A valine on a helix near the start of the chain sits at the heart of this site, with leucines close by and a glutamate two turns along. The target is the bacterial UPF0102 protein COS81_04430, and the binder is a 114-residue nanobody. All structures and binding changes described here are computed predictions, not experimental observations.

Target sequence: MQEDIMNRKVLGALGEEKAKHYFQKKGYTVVSQNYQLHHGEIDLIVRAKKQLIFVEVKTRVSGQFGLPEESITYKKAKSLMRSVKYYLSRGNFEGFSWQIDLVAINLDEQGKAERFEHFENIIGA

Starting nanobody: QVQLVESGGGLVQAGGSLRLSCAASGSNLIDRPMGWYRQAPGKQRELVAAILPSGRPMYADSVKGRFTLSRDNAKNTVYLQMNSLKPEDTAVYYCNVLFRGLYWGQGTQVTVSS

A model of the two together, with the target as the first chain:
């Protein structure tokens, strides 16, 4: 059980690093990674000017069944929105636009992204 | 193709320290996640420490605070510094690329006596 947890944590961290680099190449600054709350977690928060993007990152290894984006449940989406609104209430974000995005990644056997998709605004504001 | 060779094991008393090395030959491993696994007699091989391409280390709870993983990209080598060793750390230690590993090497035996 702990071995499965450790493997899943490392896989998630790899995906988050790739998503981080993707947004950095697009000109965003990483504001936070793995922002922890009582009721949930935000995988990645990035910013450009007065725009914030809250990013959920889903990663699968080649040969695993199912697409990464298929693991977003209604319950997870509600929990994520709650976490985002809490984050926004704790800072001075007057005049900011914000959205919640999904990055879905399939890694090959060498840890390189064989599929990388960015789904914008996956949860309605 | 990449070959991995583990070294640095040995016999040490509880509370002691050892430093394991994982030398790679062949292609550069800089953009691949690497990990140290261990296997005690009668147990499954378990991942105890991992280092991401960014240099970020991650540890299993059983070794956190006692083991330190580092990477020397110039030497294509990964190290595992093991401090405050316990008899429960006795195992054959292996390194590999995570998830879709190479062939396992012979490993290096670590034996911690009480």
């Amino acid at each position: 059980m702990q071995e499965d947890i450790m493997n899943r944590k490392v896989l998630g961290a790899l995906g988050e690093e790739k998503a981080k680099h993707y947004f950095q190449k697009k000109g965003y600054t990483v504001v936070s990674q793995n922002y922890q709350l009582h009721h949930g977690e935000i995988d990645l928060i990035v910013r450009a000017k007065k725009q914030l993007i809250f990013v959920e990152v889903k990663t699968r290894v080649s040969g695993q069944f199912g697409l990464p984006e298929e693991s977003i449940t209604y319950k997870k989406a509600k929990s994520l929105m709650r976490s985002v609104k809490y984050y926004l209430s704790r800072g001075n974000f007057e005049g900011f636009s914000w959205q919640i995005d999904l990055v879905a990644i399939n890694l090959d056997e060498q840890g390189k992204a064989e599929r990388f998709e960015h789904f914008e605004n996956i949860i309605g504001a | 193709q990449v070959q991995l060779v583990e070294s640095g094991g040995g016999l040490v008393q509880a509370g002691g320290s050892l430093r394991l090395s994982c030398a790679a030959s062949g292609s550069n491993l800089i953009d691949r996640p690497m990990g140290w696994y261990r296997q005690a007699p009668g147990k499954q091989r378990e991942l105890v420490a991992a280092i991401l391409p960014s240099g970020r280390p991650m540890y299993a709870d059983s070794v956190k605070g006692r083991f330190t993983l580092s990477r020397d990209n110039a030497k294509n080598t990964v190290y595992l510094q093991m401090n405050s060793l316990k008899p429960e750390d006795t195992a054959v230690y292996y390194c590999n690329v995570l998830f879709r590993g190479l062939y396992w090497g012979q490993g290096t035996q670590v034996t911690v006596s009480s």

At the outset, the nanobody's CDR2 lies along the helix at target Val10, Ala13, Leu14 and Glu17, while CDR3 spans from the helix to a loop carrying target Glu109. Each variant is made from the template, meaning the best design so far, and compared with it. Substitutions are always in the binder.

The first variant combines L52K, S54Y and R100N. In CDR2, Leu52 rests against target Ala13 and Glu17, and Ser54 hydrogen-bonds to that glutamate. In CDR3, Arg100 forms a salt bridge with target Glu109. Computed against the template, the set is strongly negative for binding. No reliable pose emerges, so the contacts cannot tell us which substitution is responsible.

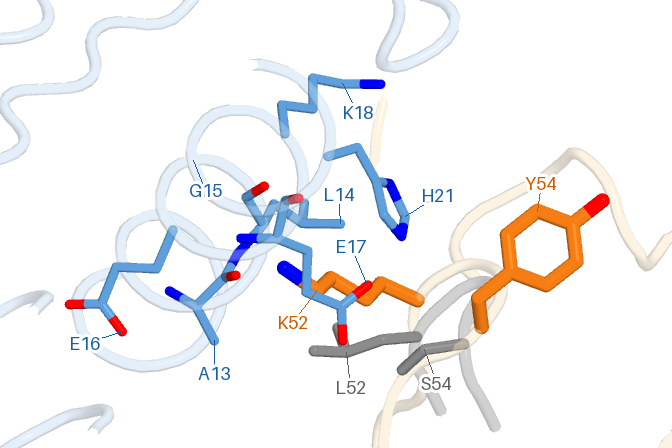
L52K and S54Y laid onto the template's pose, with old side chains gray, new ones orange, and target residues including Ala13, Leu14 and Glu17 blue. In every panel, a dashed line is a polar contact in that particular model; a bond that most other predictions lack is treated as absent in the text.

L102T changes a CDR3 leucine that has no lasting contact with the target. With this substitution, predicted binding improves, and the variant becomes the template. Thr102 only grazes target Glu109, but binder Leu47 gains target Val10, binder Ala60 reaches target Met6, and binder Ser54 adds a backbone hydrogen bond to target Glu17. A small resettling may explain the gain, even though binder Arg100 loses its salt bridge and binder Phe99 leaves target Leu14.

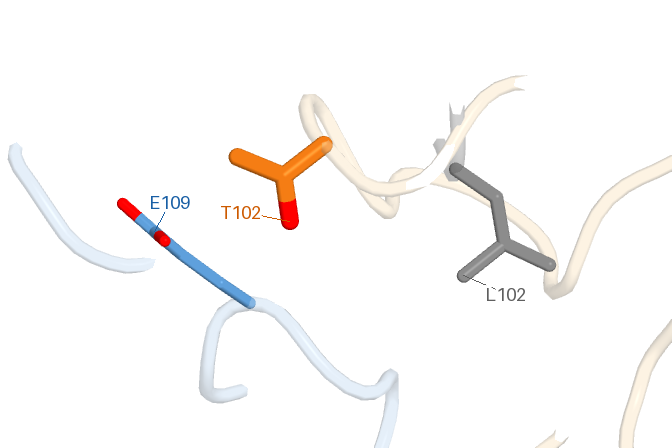
L102T beside target Glu109.

Next come L52I, P53N and F99Y. Leu52 meets target Ala13 and Glu17, Pro53 sits against target Leu14, and Phe99 in CDR3 nestles among target Asn7, Val10, Leu11 and Val61. The result is predicted to be a far looser binder than the template. Its placement is uncertain, though adding polar groups at two largely hydrophobic contacts is a plausible cost.

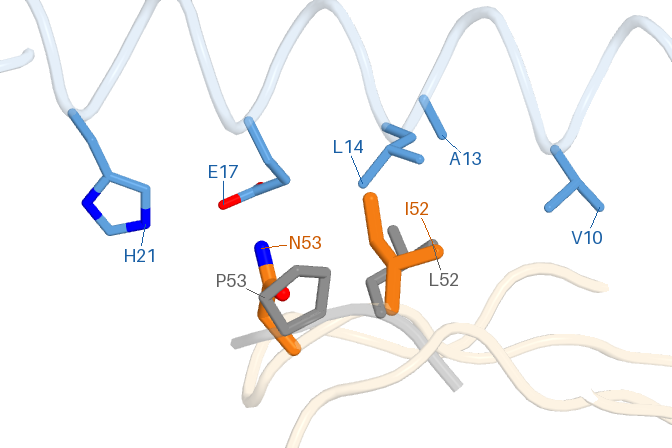
L52I and P53N near target Ala13, Leu14 and Glu17.

L52N, F99L and G101L replace the same leucine and phenylalanine, plus a CDR3 glycine that brushes target Glu109. Together they heavily disfavor modelled binding. There is no dependable structure to inspect, but shrinking Phe99 and making Leu52 polar could leave the target helix poorly covered.

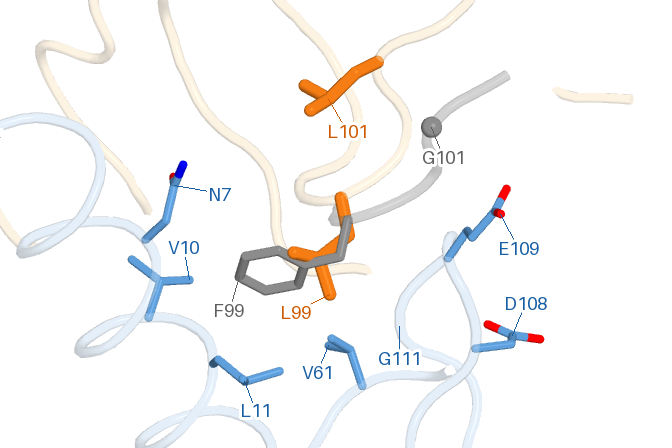
F99L and G101L with target Val10, Leu11, Val61 and Glu109.

Another variant carries L52Y, S54N and F99M, altering both of those packing residues and the serine bonded to target Glu17. The predicted outcome is a large loss of binding. The nanobody again finds no convincing position. Tyrosine and methionine can both pack well, so shape may matter here, although their effects cannot be separated from that of S54N.

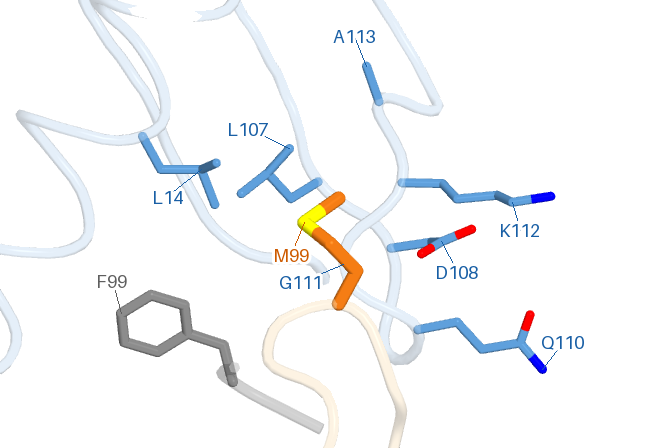
F99M overlaid on the template's pose, near target Leu14, Leu107 and Gln110.

P33W puts tryptophan in place of a CDR1 proline that touches target Leu14. This makes computed binding much weaker. No clear pose results, and the likeliest inference is that the bulky indole cannot fit where the compact proline ring does.

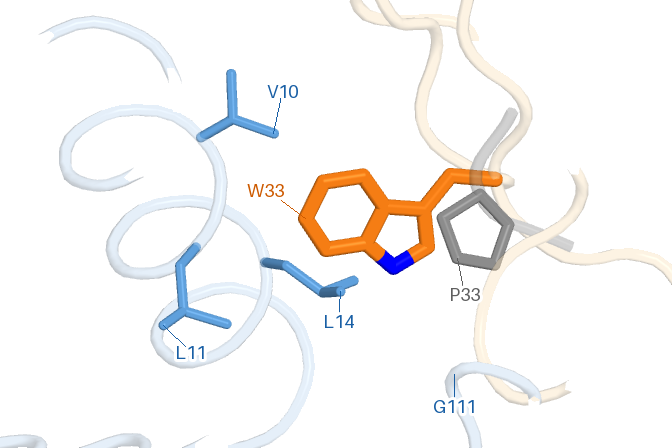
P33W overlaid on the template's pose, near target Val10, Leu11 and Leu14.

M58F, R100S and G101R arrive together. Met58 in CDR2 lies across target Lys9, Val10 and Ala13, while Arg100 leans on target Glu109 and Gly101 skims it. Computed against the template, the trio is positive for binding and is carried forward. Phe58 keeps the methionine's partners, Ser100 meets target Gln110, and Arg101 makes a backbone-to-backbone hydrogen bond with target Glu109. Binder Phe99 also gains target Leu14 and Leu107. Better seating of CDR3 may outweigh the lost Ala60 contact and the approach of binder Lys64 to the like-charged target Lys9, but no single substitution can take the credit.

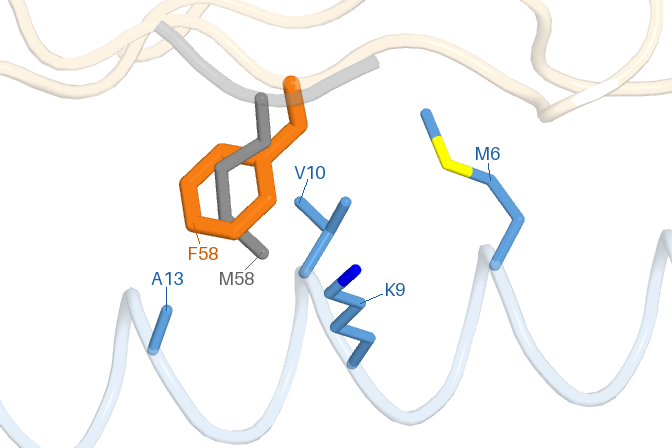
M58F against target Met6, Lys9, Val10 and Ala13.

P33L returns to the proline beside target Leu14. With leucine there, predicted binding weakens sharply. Leu33 reaches both target Val10 and Leu14, yet the binder's framework gives up contacts, Glu46 with target Glu3 and Leu47 with target Val10. As with tryptophan, extra bulk may push the nanobody out of its seat.

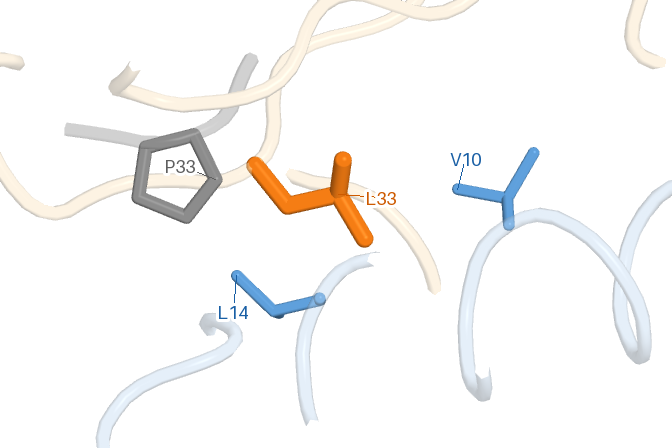
P33L beside target Val10 and Leu14.

L52I, P53V and S100P alter the leucine spanning target Ala13, Leu14 and Glu17, the proline on target Leu14, and the serine at target Gln110. This nanobody is expected to bind much more loosely than the template. It cannot be placed with confidence. Removing one proline and adding another could distort both loops, however mild the chemistry looks.

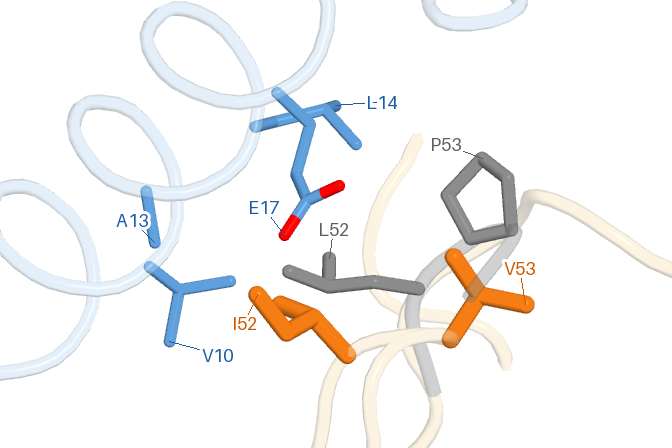
L52I and P53V with target Val10, Ala13, Leu14 and Glu17.

Y103F removes the hydroxyl from a CDR3 tyrosine lying against target Gln110. It has an essentially neutral influence on modelled binding, and the template keeps tyrosine. Phe103 holds the same contact, suggesting that the ring is enough.

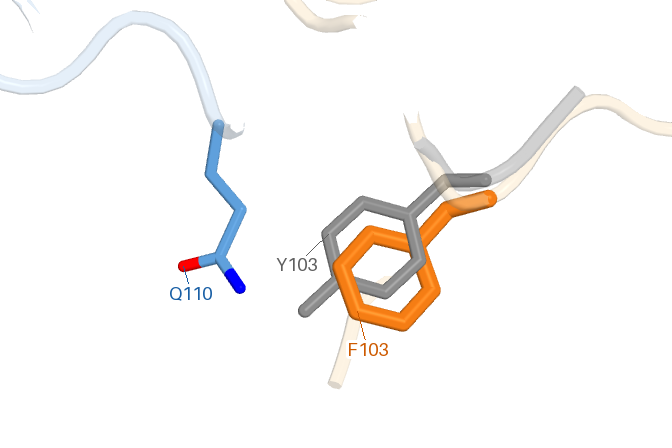
Y103F next to target Gln110.

S54M replaces the serine that hydrogen-bonds to target Glu17 through both side chain and backbone. The computed outcome is a loss of binding. Met54 retains the backbone bond and lies against the glutamate, but the side-chain bond is gone. A carboxylate is probably better served by a hydroxyl donor than by a greasy neighbour.

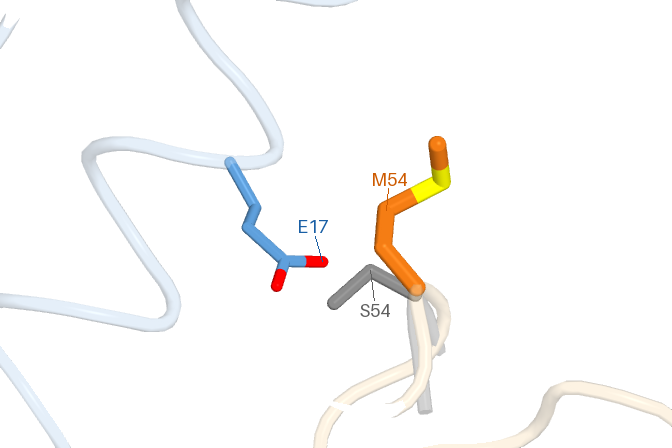
S54M next to target Glu17.

N28I and R32N in CDR1 join P57L in CDR2, all at positions with no consistent target contact in the template. They make predicted binding stronger, and this variant becomes the template. The new residues form no steady contacts either. Over in CDR3, however, Arg101 gains a hydrogen bond to the backbone of target Ser62, and Thr102 settles against target Glu109 and Gln110. The effect appears indirect, and the contacts do not show how it arises.

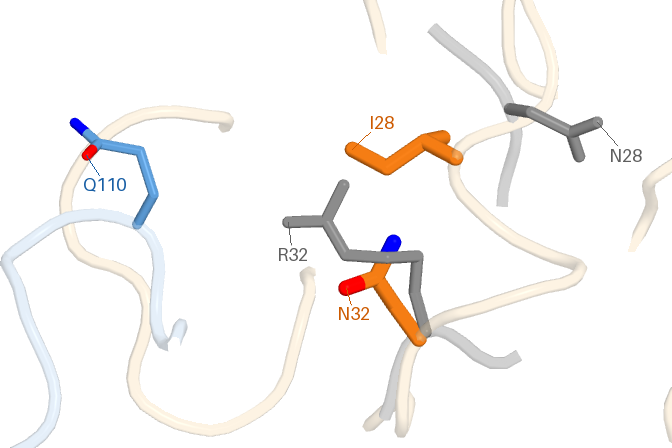
R32N and N28I, shown with target Gln110.

Y59N swaps a CDR2 tyrosine that only brushes target Met6. Computed against the template, it is about flat for binding and is not kept. Asn59 makes the same glancing contact, so this side chain probably contributes little.

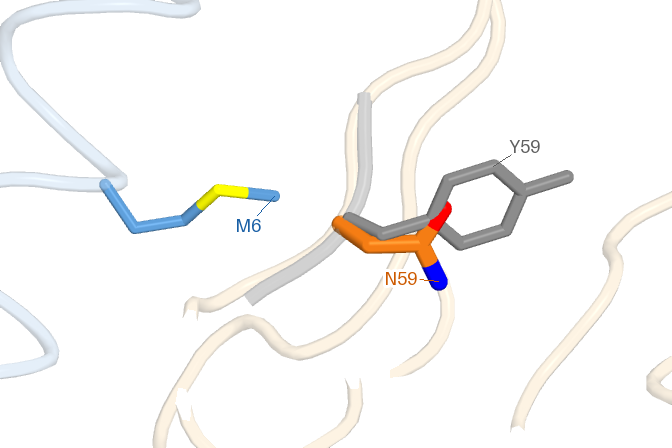
Y59N near target Met6.

R56K shortens a CDR2 arginine at the fringe of target Ala13, Glu17 and Asn34. With lysine, predicted binding holds steady, and the template is unchanged. Lys56 just grazes target Glu17. The charge is preserved, and there seems to be little contact to lose.

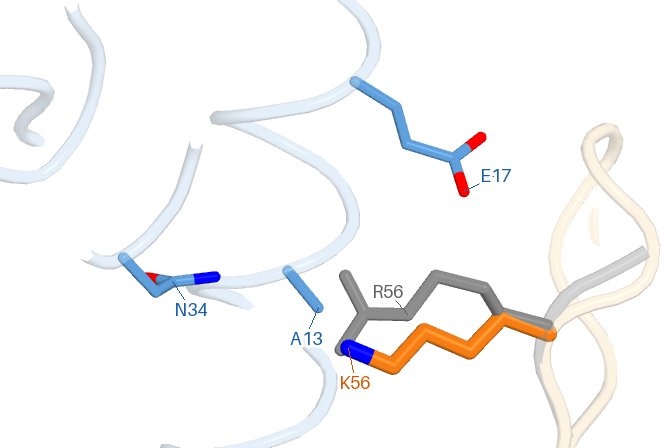
R56K with target Ala13, Glu17 and Asn34.

L98Y changes a CDR3 leucine that presses on target Val10. The resulting nanobody is modelled as a far looser binder than the template. No trustworthy pose is found, perhaps because a longer, rigid ring with a polar tip cannot be accommodated beside the valine.

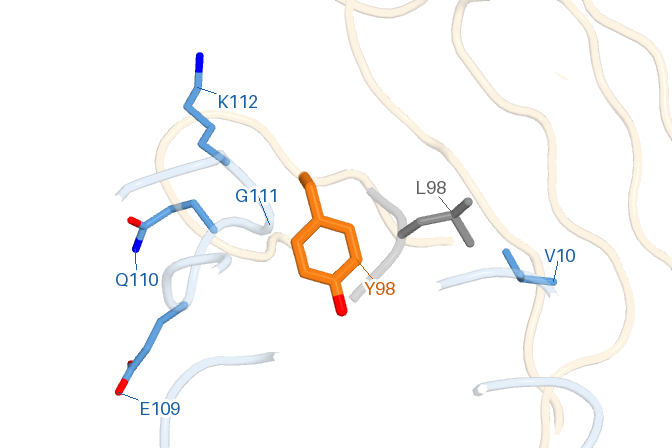
L98Y overlaid on the template's pose, with target Val10, Glu109 and Gln110.

P53L, R101G and T102D involve both halves of the site. Pro53 contacts target Leu14, Arg101 bonds to target Ser62 and Glu109, and Thr102 rests on target Glu109 and Gln110. The combination strongly disfavors predicted binding. Leu53 slips off target Leu14, and Gly101 keeps the backbone bond to target Glu109 but loses Ser62. Asp102 hydrogen-bonds to target Gln110 while bringing its negative charge close to Glu109. Lost packing, lost bonds and repulsion could all contribute.

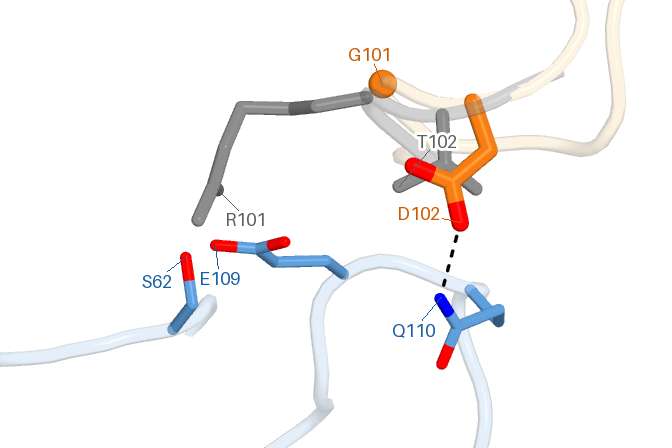
R101G and T102D with target Ser62, Glu109 and Gln110.

R56K reappears alongside V97S and F99Y. Arg56 is peripheral, Val97 in CDR3 skims target Gln110, and Phe99 is surrounded by target Asn7, Val10, Leu11, Leu14, Val61 and Leu107. The expected outcome is a large loss of binding. Tyr99 lies outside that pocket, against target Gln110 and Gly111, while Ser97 has no stable partner and Lys56 grazes target Asn34. Since R56K alone is predicted to be neutral, suspicion falls on the other two. The pocket may reject a buried hydroxyl, though V97S could also unsettle the loop.

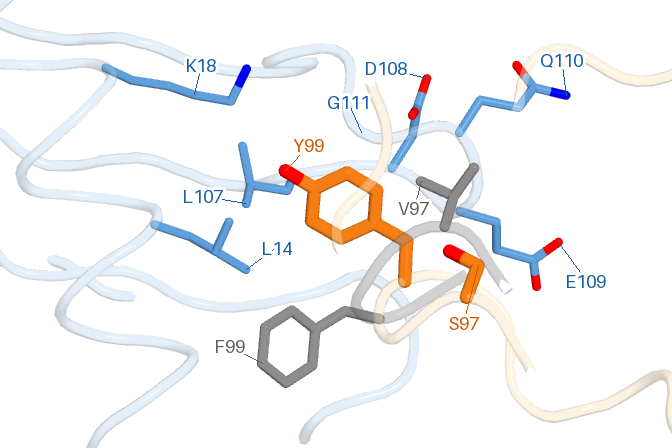
F99Y and V97S with target Leu14, Leu107, Gln110 and Gly111.

V97S, R101K and T102I replace that same valine, the arginine bonded to target Ser62 and Glu109, and the threonine on target Glu109 and Gln110. They make computed binding much weaker. Lys101 still touches target Glu109 but makes none of arginine's hydrogen bonds, and the backbone pairing passes to binder Ser100. Neither Ser97 nor Ile102 holds a contact, and some helix contacts go too. Lysine may be a poor stand-in for the branched guanidinium group, but its share of the loss is not isolated.

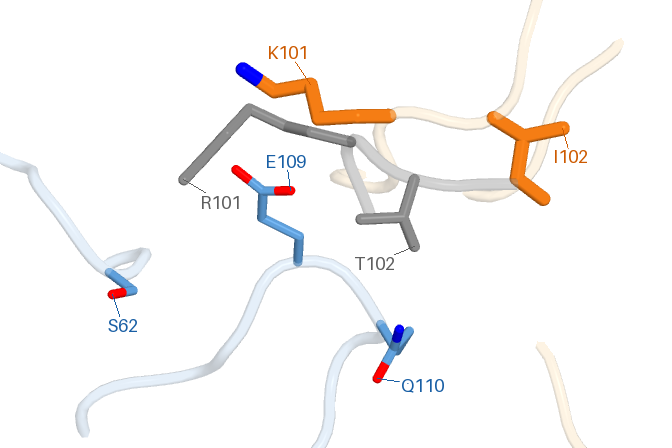
R101K and T102I with target Ser62, Glu109 and Gln110.

The best design overall carries N28I, R32N, P57L, M58F, R100S, G101R and L102T. It is predicted to bind far better than the starting nanobody, with a confidently modelled interface.

Final sequence: QVQLVESGGGLVQAGGSLRLSCAASGSILIDNPMGWYRQAPGKQRELVAAILPSGRLFYADSVKGRFTLSRDNAKNTVYLQMNSLKPEDTAVYYCNVLFSRTYWGQGTQVTVSS

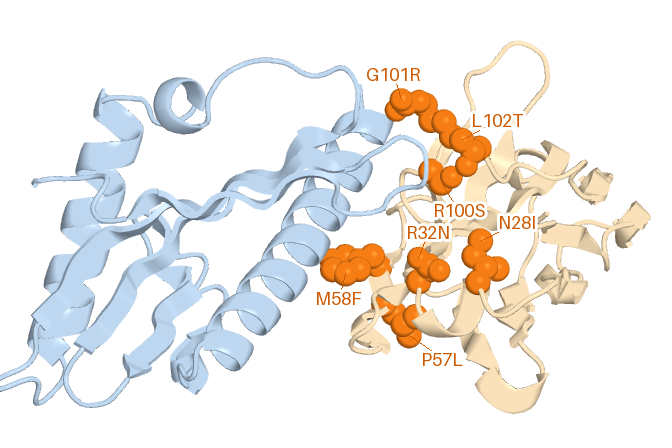
The whole final complex, with the target pale blue, the binder pale orange, and side chains that differ from the start as orange spheres.

Along the target helix, the predictions favor a closely fitted hydrophobic surface. On the binder, that means compact prolines at 33 and 53 against target Leu14, leucines at 52 and 98, phenylalanine at 58 over target Val10, and Phe99 in the pocket between helix and strands. They also favor a small hydrogen-bond donor at binder position 54, facing target Glu17.

At the target's loops, the favored chemistry is more polar: binder Ser100, Arg101 and Thr102 together engage target Ser62, Glu109 and Gln110, with tyrosine or phenylalanine at 103. Binder positions 56 and 59 tolerate the changes tried, and positions outside the interface are worth exploring. The clearest things to avoid, each seen in a single substitution, are bulk at 33, tyrosine at 98 and methionine at 54. Combined substitutions add a more tentative warning against disturbing Leu52, Pro53, Val97, Phe99 or Arg101, or placing a negative charge beside target Glu109.